Antibody substitutions against a signal recognition particle protein

The target was a signal recognition particle protein from Hyphomicrobiales, possibly a single domain of it.

Target sequence: MNKLVMIGMTFLLLGANAQAQDFEMMQLAQNLGDVLASEEPCGLTYDQDAIAAFIADKVPADDMGFNSDLSTMTMGASYMFANMSGSQKTAHCAQTERVAKSYGFIQ

Starting antibody Fv, numbered sequentially along each chain: VH: EVQLVESGGGVVQPGGSLRLSCAASGFDFELFPMSWIRQAPGKGLEWVSGISWSRNIAYYRDSVKGRFTISRDNSRKTLYLQMNSLRAEDTAVYYCARQMQGLFGPDFKSYWGQGTTVTVSS VL: DIVMTQTPLSLPVTPGEPASISCRSNQDLTAEFFGFYLEWYLQKPGQSPRLLIYKVFFRASGVPDRFSGSGAGTDFTLRISRVEAEDVGVYYCMQRKKAPPTFGQGTKVDIK

Co-folded model of the target and the binder:
Amino acid sequence: MNKLVMIGMTFLLLGANAQAQDFEMMQLAQNLGDVLASEEPCGLTYDQDAIAAFIADKVPADDMGFNSDLSTMTMGASYMFANMSGSQKTAHCAQTERVAKSYGFIQ
Amino acid sequence: EVQLVESGGGVVQPGGSLRLSCAASGFDFELFPMSWIRQAPGKGLEWVSGISWSRNIAYYRDSVKGRFTISRDNSRKTLYLQMNSLRAEDTAVYYCARQMQGLFGPDFKSYWGQGTTVTVSS
Amino acid sequence: DIVMTQTPLSLPVTPGEPASISCRSNQDLTAEFFGFYLEWYLQKPGQSPRLLIYKVFFRASGVPDRFSGSGAGTDFTLRISRVEAEDVGVYYCMQRKKAPPTFGQGTKVDIK
């Protein structure tokens, strides 16, 4: 009885932790991709060492898929930006600047 | 225009299986995470499963984990939900959705499909 | 799972007047990576849900400026500054800070 329950609990805990970590990394890749894709179109200039430090702090060293996810999200973000109106771009760039400051990419 | 069209719903007995499909058009499907969300009759919305874009990393609510499998075919621009070991509580309208994340919002008018109905009854 | 609780569950309104819907979570939705993962959706009668507000504050494309969102932490509000007849339907809040994403129970907005 306890062996089946323990096996089930262990499987659920491991699966829940892996799924929760993957979900968080996907959201980080999406948010970071949006911010990075918006640097040039929004007229911002990011500190490259700060970007590297941010990734080193937030992304586990053994996450071999994060850079691929980030590249895909940056491409998707560029697509969405290109489809914005001028007013939408203005509002988006204002938010991007706030988020980039929060991430430490600009002072 | 973004369109999402679900199909594959139907009536099945408990323990049965169904495969839902969602045909996507009007956007670069491969660049977006996708989700299945369901709504039981007279009830609210419930997120069921999601899948990442190119890496096909899948996420499930606990009550369907091990019974449902989400997948995508980027060349056919189609999202799938394989539903096995169906239960009465899985009865719902199932919506396909382009999942909003990041700083950009999705196009307001094209976020969700029209839904496909799954009925699990004896 | 994060539980989202909406109040009221039923909201009769008079066109031209303001309306307000509350959404409360049982866990703090403040994200470590800047942003608040709280969305509002409207499902009009006979239609699929559609996004109104994302990241607590931002209107989705094509959403009228009479809709606004506010809140932080565990308490969030959707406001309609002047209700119109086309605003009837069921409003849902949703969190996506933690898997699984979860919705509130819905608030049915109807004309008196």
């Amino acid at each position: 009885m306890n062996k089946l329950v323990m096996i089930g609990m262990t499987f659920l805990l491991l699966g829940a932790n892996a799924q929760a970590q993957d979900f968080e990394m996907m959201q980080l890749a999406q948010n970071l991709g949006d911010v990075l894709a918006s640097e040039e179109p929004c007229g911002l200039t990011y500190d490259q060492d700060a970007i590297a430090a941010f990734i080193a702090d937030k992304v586990p060293a053994d996450d071999m898929g994060f850079n691929s996810d980030l590249s895909t999200m940056t491409m998707g973000a560029s697509y969405m930006f290109a489809n914005m109106s001028g007013s939408q771009k203005t509002a988006h760039c204002a938010q991007t600047e706030r988020v980039a400051k929060s991430y430490g990419f600009i002072q | 225009e973004v369109q999402l069209v679900e199909s594959g719903g139907g009536v099945v007995q408990p323990g049965g299986s169904l495969r839902l499909s969602c045909a996507a058009s009007g956007f670069d499907f491969e660049l977006f995470p996708m989700s299945w969300i369901r709504q039981a009759p007279g009830k609210g919305l419930e997120w069921v499963s999601g899948i990442s874009w190119s890496r096909n990393i899948a996420y499930y609510r606990d009550s369907v984990k091990g019974r449902f499998t989400i997948s995508r075919d980027n060349s056919r621009k189609t999202l799938y939900l394989q539903m096995n070991s169906l239960r009465a509580e899985d009865t719902a309208v199932y919506y396909c959705a382009r999942q909003m994340q990041g700083l950009f919002g999705p196009d307001f008018k094209s976020y969700w499909g029209q839904g496909t109905t799954v009925t699990v009854s004896s | 799972d994060i539980v989202m609780t909406q109040t009221p569950l039923s909201l009769p309104v008079t066109p031209g007047e303001p309306a307000s819907i509350s959404c409360r979570s049982n866990q703090d939705l403040t994200a470590e990576f800047f942003g608040f993962y709280l969305e509002w959706y409207l499902q009009k009668p006979g239609q699929s849900p559609r996004l109104l507000i994302y990241k607590v504050f931002f209107r989705a494309s094509g959403v009228p400026d009479r809709f606004s969102g506010s809140g932080a932490g565990t308490d969030f509000t959707l406001r309609i500054s002047r209700v119109e007849a086309e605003d009837v339907g069921v409003y849902y809040c949703m969190q996506r800070k933690k898997a699984p994403p979860t919705f509130g129970q819905g608030t049915k907005v109807d004309i008196k």

All structures were computed, and whether a change strengthened, weakened or preserved binding was predicted rather than measured.

The first step changed heavy-chain Gly102 to Met and Leu103 to Ile, in CDR-H3. The glycine had grazed the target's Gln30, Asn31 and Asp34, while the leucine packed on Val99 and hydrogen-bonded to Asp34 through its backbone. Once these substitutions were introduced, the antibody became a weaker predicted binder, with no reliable pose. A long side chain replacing glycine may have crowded the loop, or the β-branched isoleucine may have strained it.

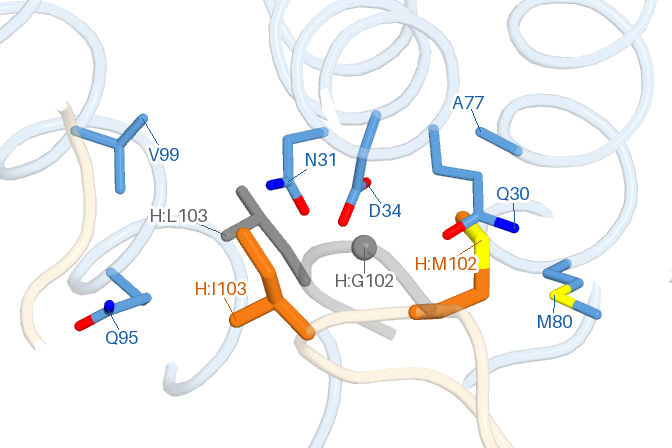
Heavy-chain Gly102 to Met and Leu103 to Ile near target Gln30, Asp34 and Val99, with old side chains gray, new ones orange and target residues blue. Dashes in these pictures mark polar contacts in a single prediction; only those that persist from model to model count as bonds in the text.

The second step changed heavy-chain Leu31 to Phe and Phe104 to Leu. These had rested on target Gly76 and on Asp34 and His92, respectively. As a variant of the incumbent, still the starting design, this was predicted to be about equally effective. Both new residues kept those partners and Leu104 added a backbone hydrogen bond to Asp34, suggesting that either hydrophobe could serve at each site.

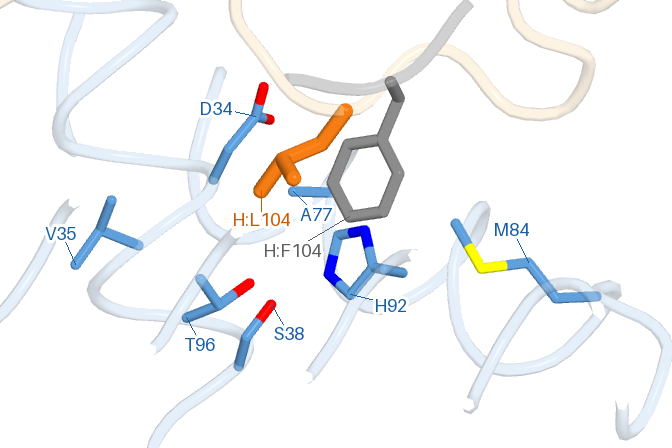
Heavy-chain Phe104 to Leu beside target Asp34 and His92.

Next came heavy-chain Arg98 to Val and light-chain Pro101 to Arg. The arginine had no persistent target contact, and the proline lay against target Phe23. Predicted binding went down, and the complex could not be placed confidently. A flexible, charged residue may be a poor substitute for proline against that ring, though the lost arginine could also have been supporting CDR-H3.

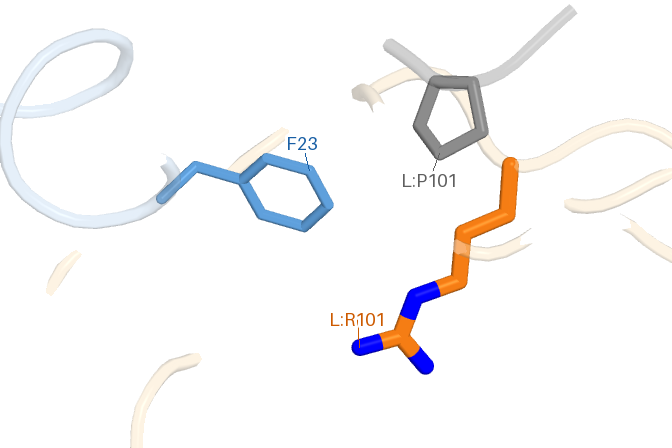
Light-chain Pro101 to Arg beside target Phe23.

The fourth step combined heavy-chain Phe104 to Asn, at the contact with target Asp34 and His92, and light-chain Lys98 to Ile, which only brushed target Phe23. The variant was predicted to bind worse, again without a dependable pose. Since leucine had been tolerated at 104, loss of hydrophobic surface was a plausible cause.

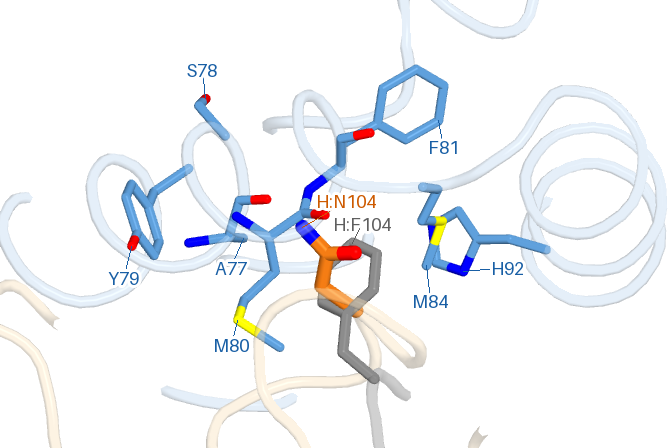
Heavy-chain Phe104 to Asn, overlaid on the earlier pose near target Ala77, Met80 and His92.

The fifth step changed heavy-chain Gly102 to Ser and Leu103 to Ile, in the turn facing target Asp34 and Val99. With these in place, the antibody became a weaker predicted binder and had no settled pose. Serine's small size had not rescued the pair, so the shared isoleucine or the loss of glycine's backbone freedom seemed likelier than bulk alone.

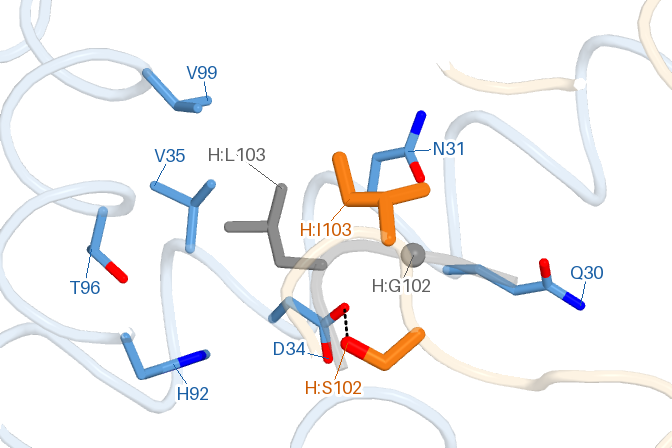
Heavy-chain Gly102 to Ser and Leu103 to Ile near target Asn31, Asp34 and Val99.

Heavy-chain Pro33 to Ile was then paired with Arg55 to Lys. The proline had skimmed target Gln30; the arginine formed a salt bridge with Asp69 and a hydrogen bond to the Gly65 backbone. This variant was computed to be about as effective as the incumbent. Ile33 packed on target Met26, while Lys55 held no lasting contact. Either the new packing offset the loss, or the salt bridge contributed little.

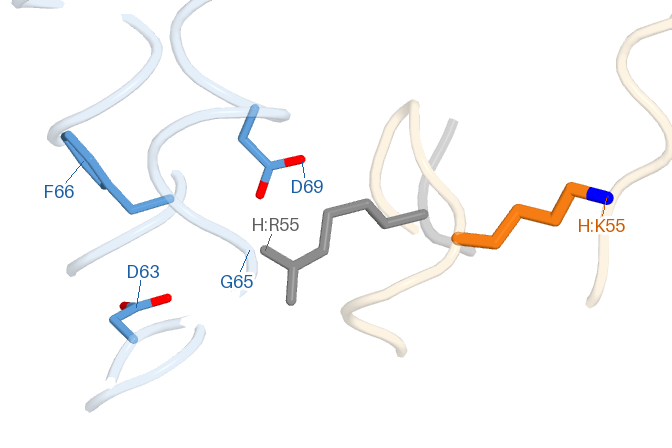
Heavy-chain Arg55 to Lys near target Gly65 and Asp69.

The seventh step made heavy-chain Trp53 to Pro and light-chain Ala99 to Val. The tryptophan had covered target Met26, Asp69, Thr72 and Met73, and the alanine touched Phe23. Predicted binding rose, and this became the incumbent. Pro53 retained Thr72 and Met73, neighboring Ser54 gained a hydrogen bond to Asp69, and light-chain Val99 reached Gln19 and Ala20 as well as Phe23. A compact proline may have let CDR-H2 seat better while valine filled more space, but their shares could not be separated.

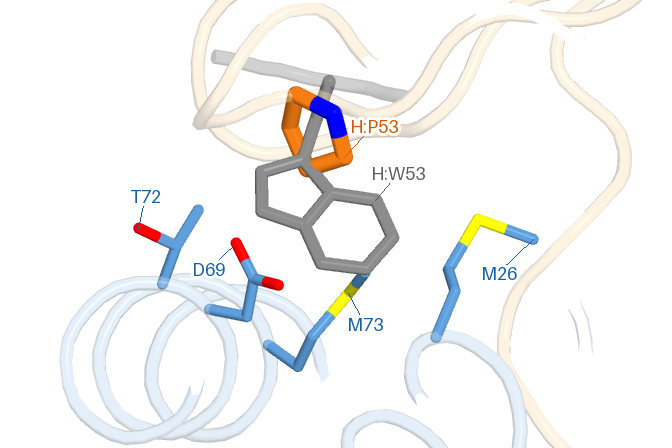
Heavy-chain Trp53 to Pro against target Met26, Asp69, Thr72 and Met73.

The eighth step tried heavy-chain Gln101 to Phe and Phe104 to Leu. The glutamine had lightly touched target Gln30 and Met80, while Phe104 now spanned Asp34, Val35, His92, Gln95 and Val99. The variant was predicted to bind about as well. Phe101 packed on target Phe23, Met26 and Gln27, but Leu104 kept only Asp34 and Gln95, so gain and loss may have canceled.

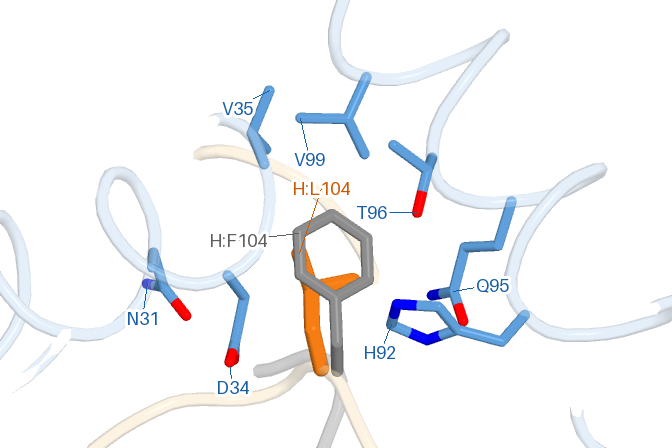
Heavy-chain Phe104 to Leu near target Asp34, His92 and Gln95.

The ninth step changed heavy-chain Leu31 to Phe and Ile57 to Leu, which had lain on target Met75 and Gly76 and on Asp22, respectively. Once both were introduced, predicted binding was neither tighter nor weaker. Leu57 stayed on Asp22, and Phe31 extended to Thr72 and Tyr79. Broader coverage of that helix apparently brought no net benefit.

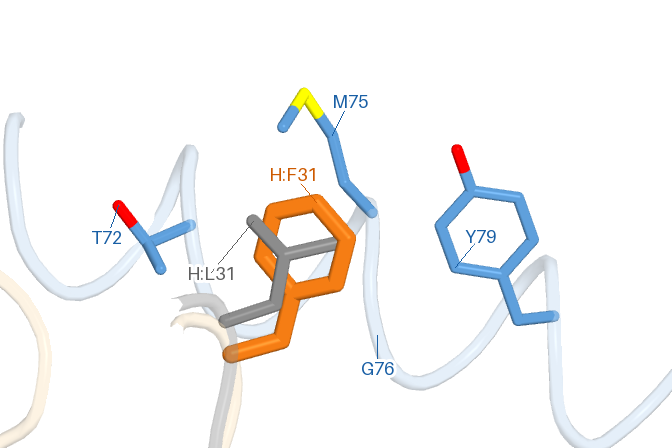
Heavy-chain Leu31 to Phe along target Thr72, Met75, Gly76 and Tyr79.

Heavy-chain Leu31 to Tyr followed, together with Met100 to Tyr. The leucine sat on target Met75 and Gly76; the methionine packed on Met26 and made a backbone hydrogen bond to Gln30. This variant was a far stronger predicted binder and replaced the incumbent. Tyr31 added target Tyr79, while Tyr100 packed on Gln30, Asp34 and Met80 and hydrogen-bonded to Asp34. Tyrosine suits such a mixed site, offering a ring to methionine and a hydroxyl to a carboxylate. Because Phe31 had reached Tyr79 without benefit, Tyr100 seemed the likelier contributor, though neither was tested alone.

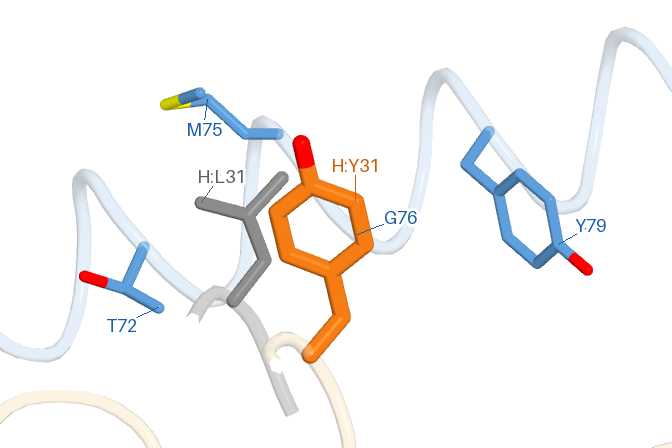
Heavy-chain Leu31 to Tyr along target Met75, Gly76 and Tyr79.

The eleventh step changed heavy-chain Tyr100 to Leu, at that Asp34 and Met80 site, and light-chain Phe33 to Trp, where the ring lay on target Leu28 and Lys58. Predicted binding fell sharply. Leu100 made only a backbone hydrogen bond to Gln30, Trp33 traded Leu28 for Tyr103, and heavy-chain Tyr31 slipped off Tyr79. This fitted an important role for Tyr100, although the bulkier tryptophan may have contributed.

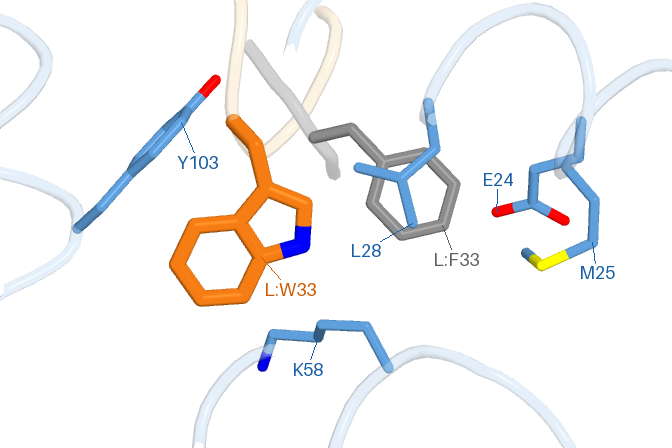
Light-chain Phe33 to Trp near target Leu28, Lys58 and Tyr103.

The twelfth step made heavy-chain Phe108 to Asn and light-chain Arg96 to Leu. The former had packed on target Met80, and the latter hydrogen-bonded to Gln27 through its backbone. The variant was computed to bind about as well. Both interactions survived, suggesting that 108 did not need a ring, and a backbone bond can readily outlast a side-chain change.

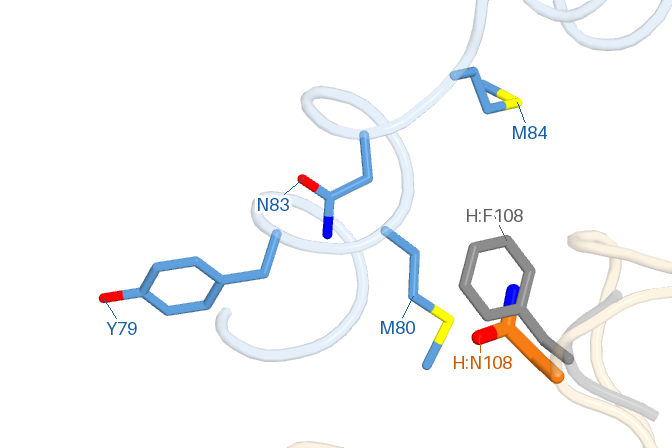
Heavy-chain Phe108 to Asn beside target Met80.

Next were heavy-chain Pro33 to Asp and Ala58 to Gly, both marginal contacts, near target Gln30 and Gln19 respectively. Once they were introduced, the antibody became a tighter predicted binder and the new incumbent. Asp33 only grazed Met26 and Gly58 still just brushed Gln19, so the contacts did not explain the gain. Both substitutions relax backbone constraints, which might have helped the loops settle.

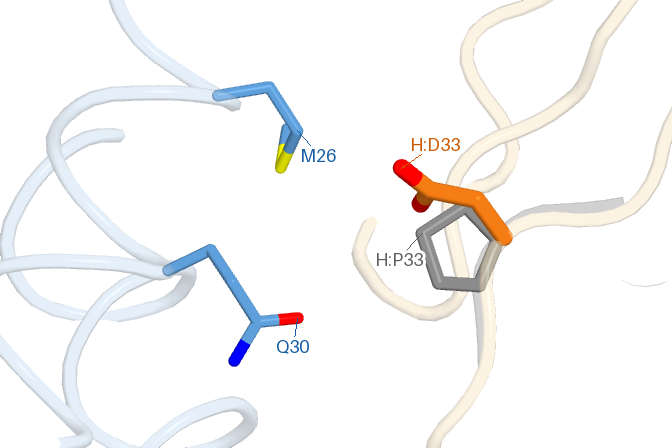
Heavy-chain Pro33 to Asp near target Met26 and Gln30.

The fourteenth step changed heavy-chain Tyr31 to Asp and Phe108 to Tyr. Tyr31 had covered target Met75, Gly76 and Tyr79, and Phe108 lay on Met80 and Met84. This variant was a far weaker predicted binder than the incumbent, with no trustworthy pose. Position 108 had tolerated polar asparagine, so I would suspect the carboxylate on the nonpolar patch at 31, without excluding crowding by Tyr108.

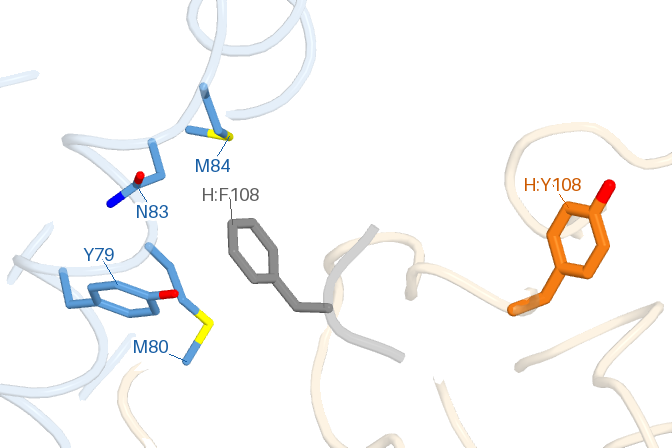
Heavy-chain Phe108 to Tyr, overlaid on the earlier pose near target Met80 and Met84.

The fifteenth step paired heavy-chain Phe104 to Leu with light-chain Lys97 to Arg. Phe104 now nestled among target Asp34, Ala77, Met80, Phe81, Met84 and His92, whereas the lysine skimmed Phe23 and Gln27. Predicted binding dropped steeply. Leu104 lost Met80 and Phe81, heavy-chain Tyr100 came away from Gln30, and Arg97 remained peripheral. Leucine had been tolerated earlier, so the ring may have become important only once it occupied this pocket, though the arginine could share the blame.

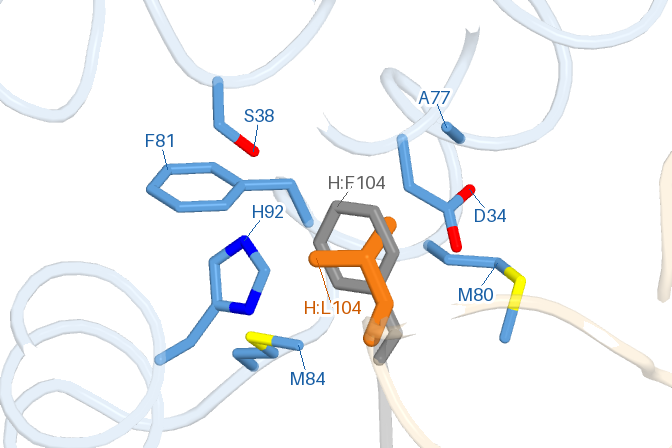
Heavy-chain Phe104 to Leu among target Ala77, Met80, Phe81 and Met84.

The sixteenth step changed heavy-chain Asp28 to Trp and returned Asp33 to Pro. Asp28 had packed on target Tyr79 and made a backbone hydrogen bond to it, while Asp33 hardly touched Met26. The variant was predicted to bind worse. Pro33 packed on Met26 and Trp28 stayed on Tyr79, but the hydrogen bond vanished, as did heavy-chain Tyr31's contact with Tyr79. The indole may have disturbed CDR-H1, or proline may have undone the earlier gain.

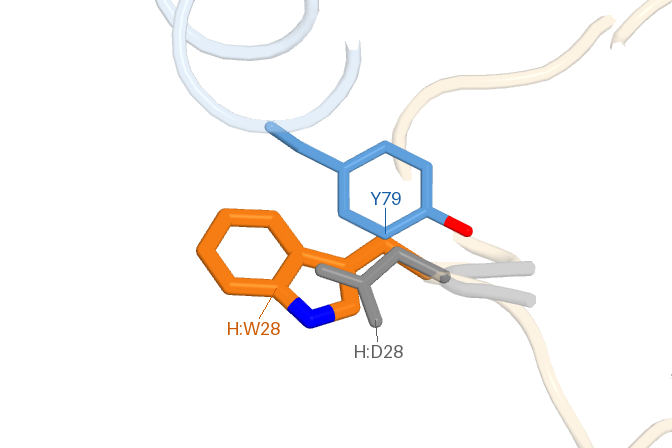
Heavy-chain Asp28 to Trp beside target Tyr79.

The best design overall came from the thirteenth step, carrying heavy-chain Tyr31, Asp33, Pro53, Gly58 and Tyr100 and light-chain Val99. Its modelled interface was confident, and it was predicted to bind far better than the start.

Final sequence: VH: EVQLVESGGGVVQPGGSLRLSCAASGFDFEYFDMSWIRQAPGKGLEWVSGISPSRNIGYYRDSVKGRFTISRDNSRKTLYLQMNSLRAEDTAVYYCARQYQGLFGPDFKSYWGQGTTVTVSS VL: DIVMTQTPLSLPVTPGEPASISCRSNQDLTAEFFGFYLEWYLQKPGQSPRLLIYKVFFRASGVPDRFSGSGAGTDFTLRISRVEAEDVGVYYCMQRKKVPPTFGQGTKVDIK

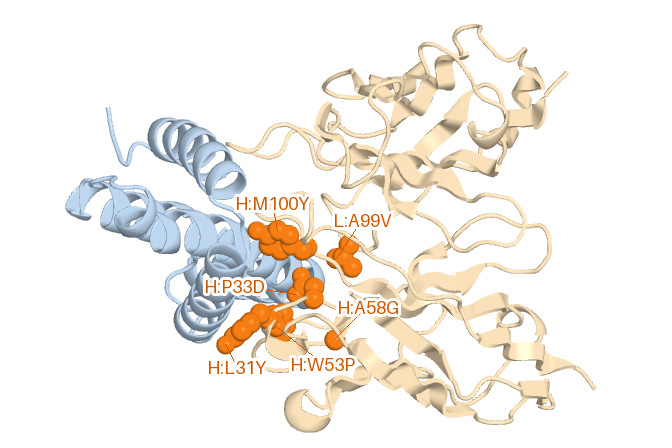
The final complex, with the target pale blue, the antibody pale orange and side chains differing from the start as orange spheres.

The predictions favored a CDR-H3 that served both target Asp34 and the hydrophobic surface around Met80: heavy-chain Tyr100 for its ring and hydrogen bond, Phe104 to fill the pocket by Phe81 and Met84, and Gly102 and Leu103 left intact. Around this core they favored heavy-chain tyrosine at 31 against target Met75 to Tyr79, compact proline at 53 on Thr72 and Met73, and a small hydrophobe, light-chain Val99, by Phe23. Heavy-chain Asp33 and Gly58 were worth keeping, for unclear reasons.

Since every substitution came paired, the warnings are also inferences. The predictions argued against charge at heavy-chain 31 or light-chain 101, leucine at heavy-chain 100, a polar residue at heavy-chain 104, and shrinking that phenylalanine once it sat in its pocket.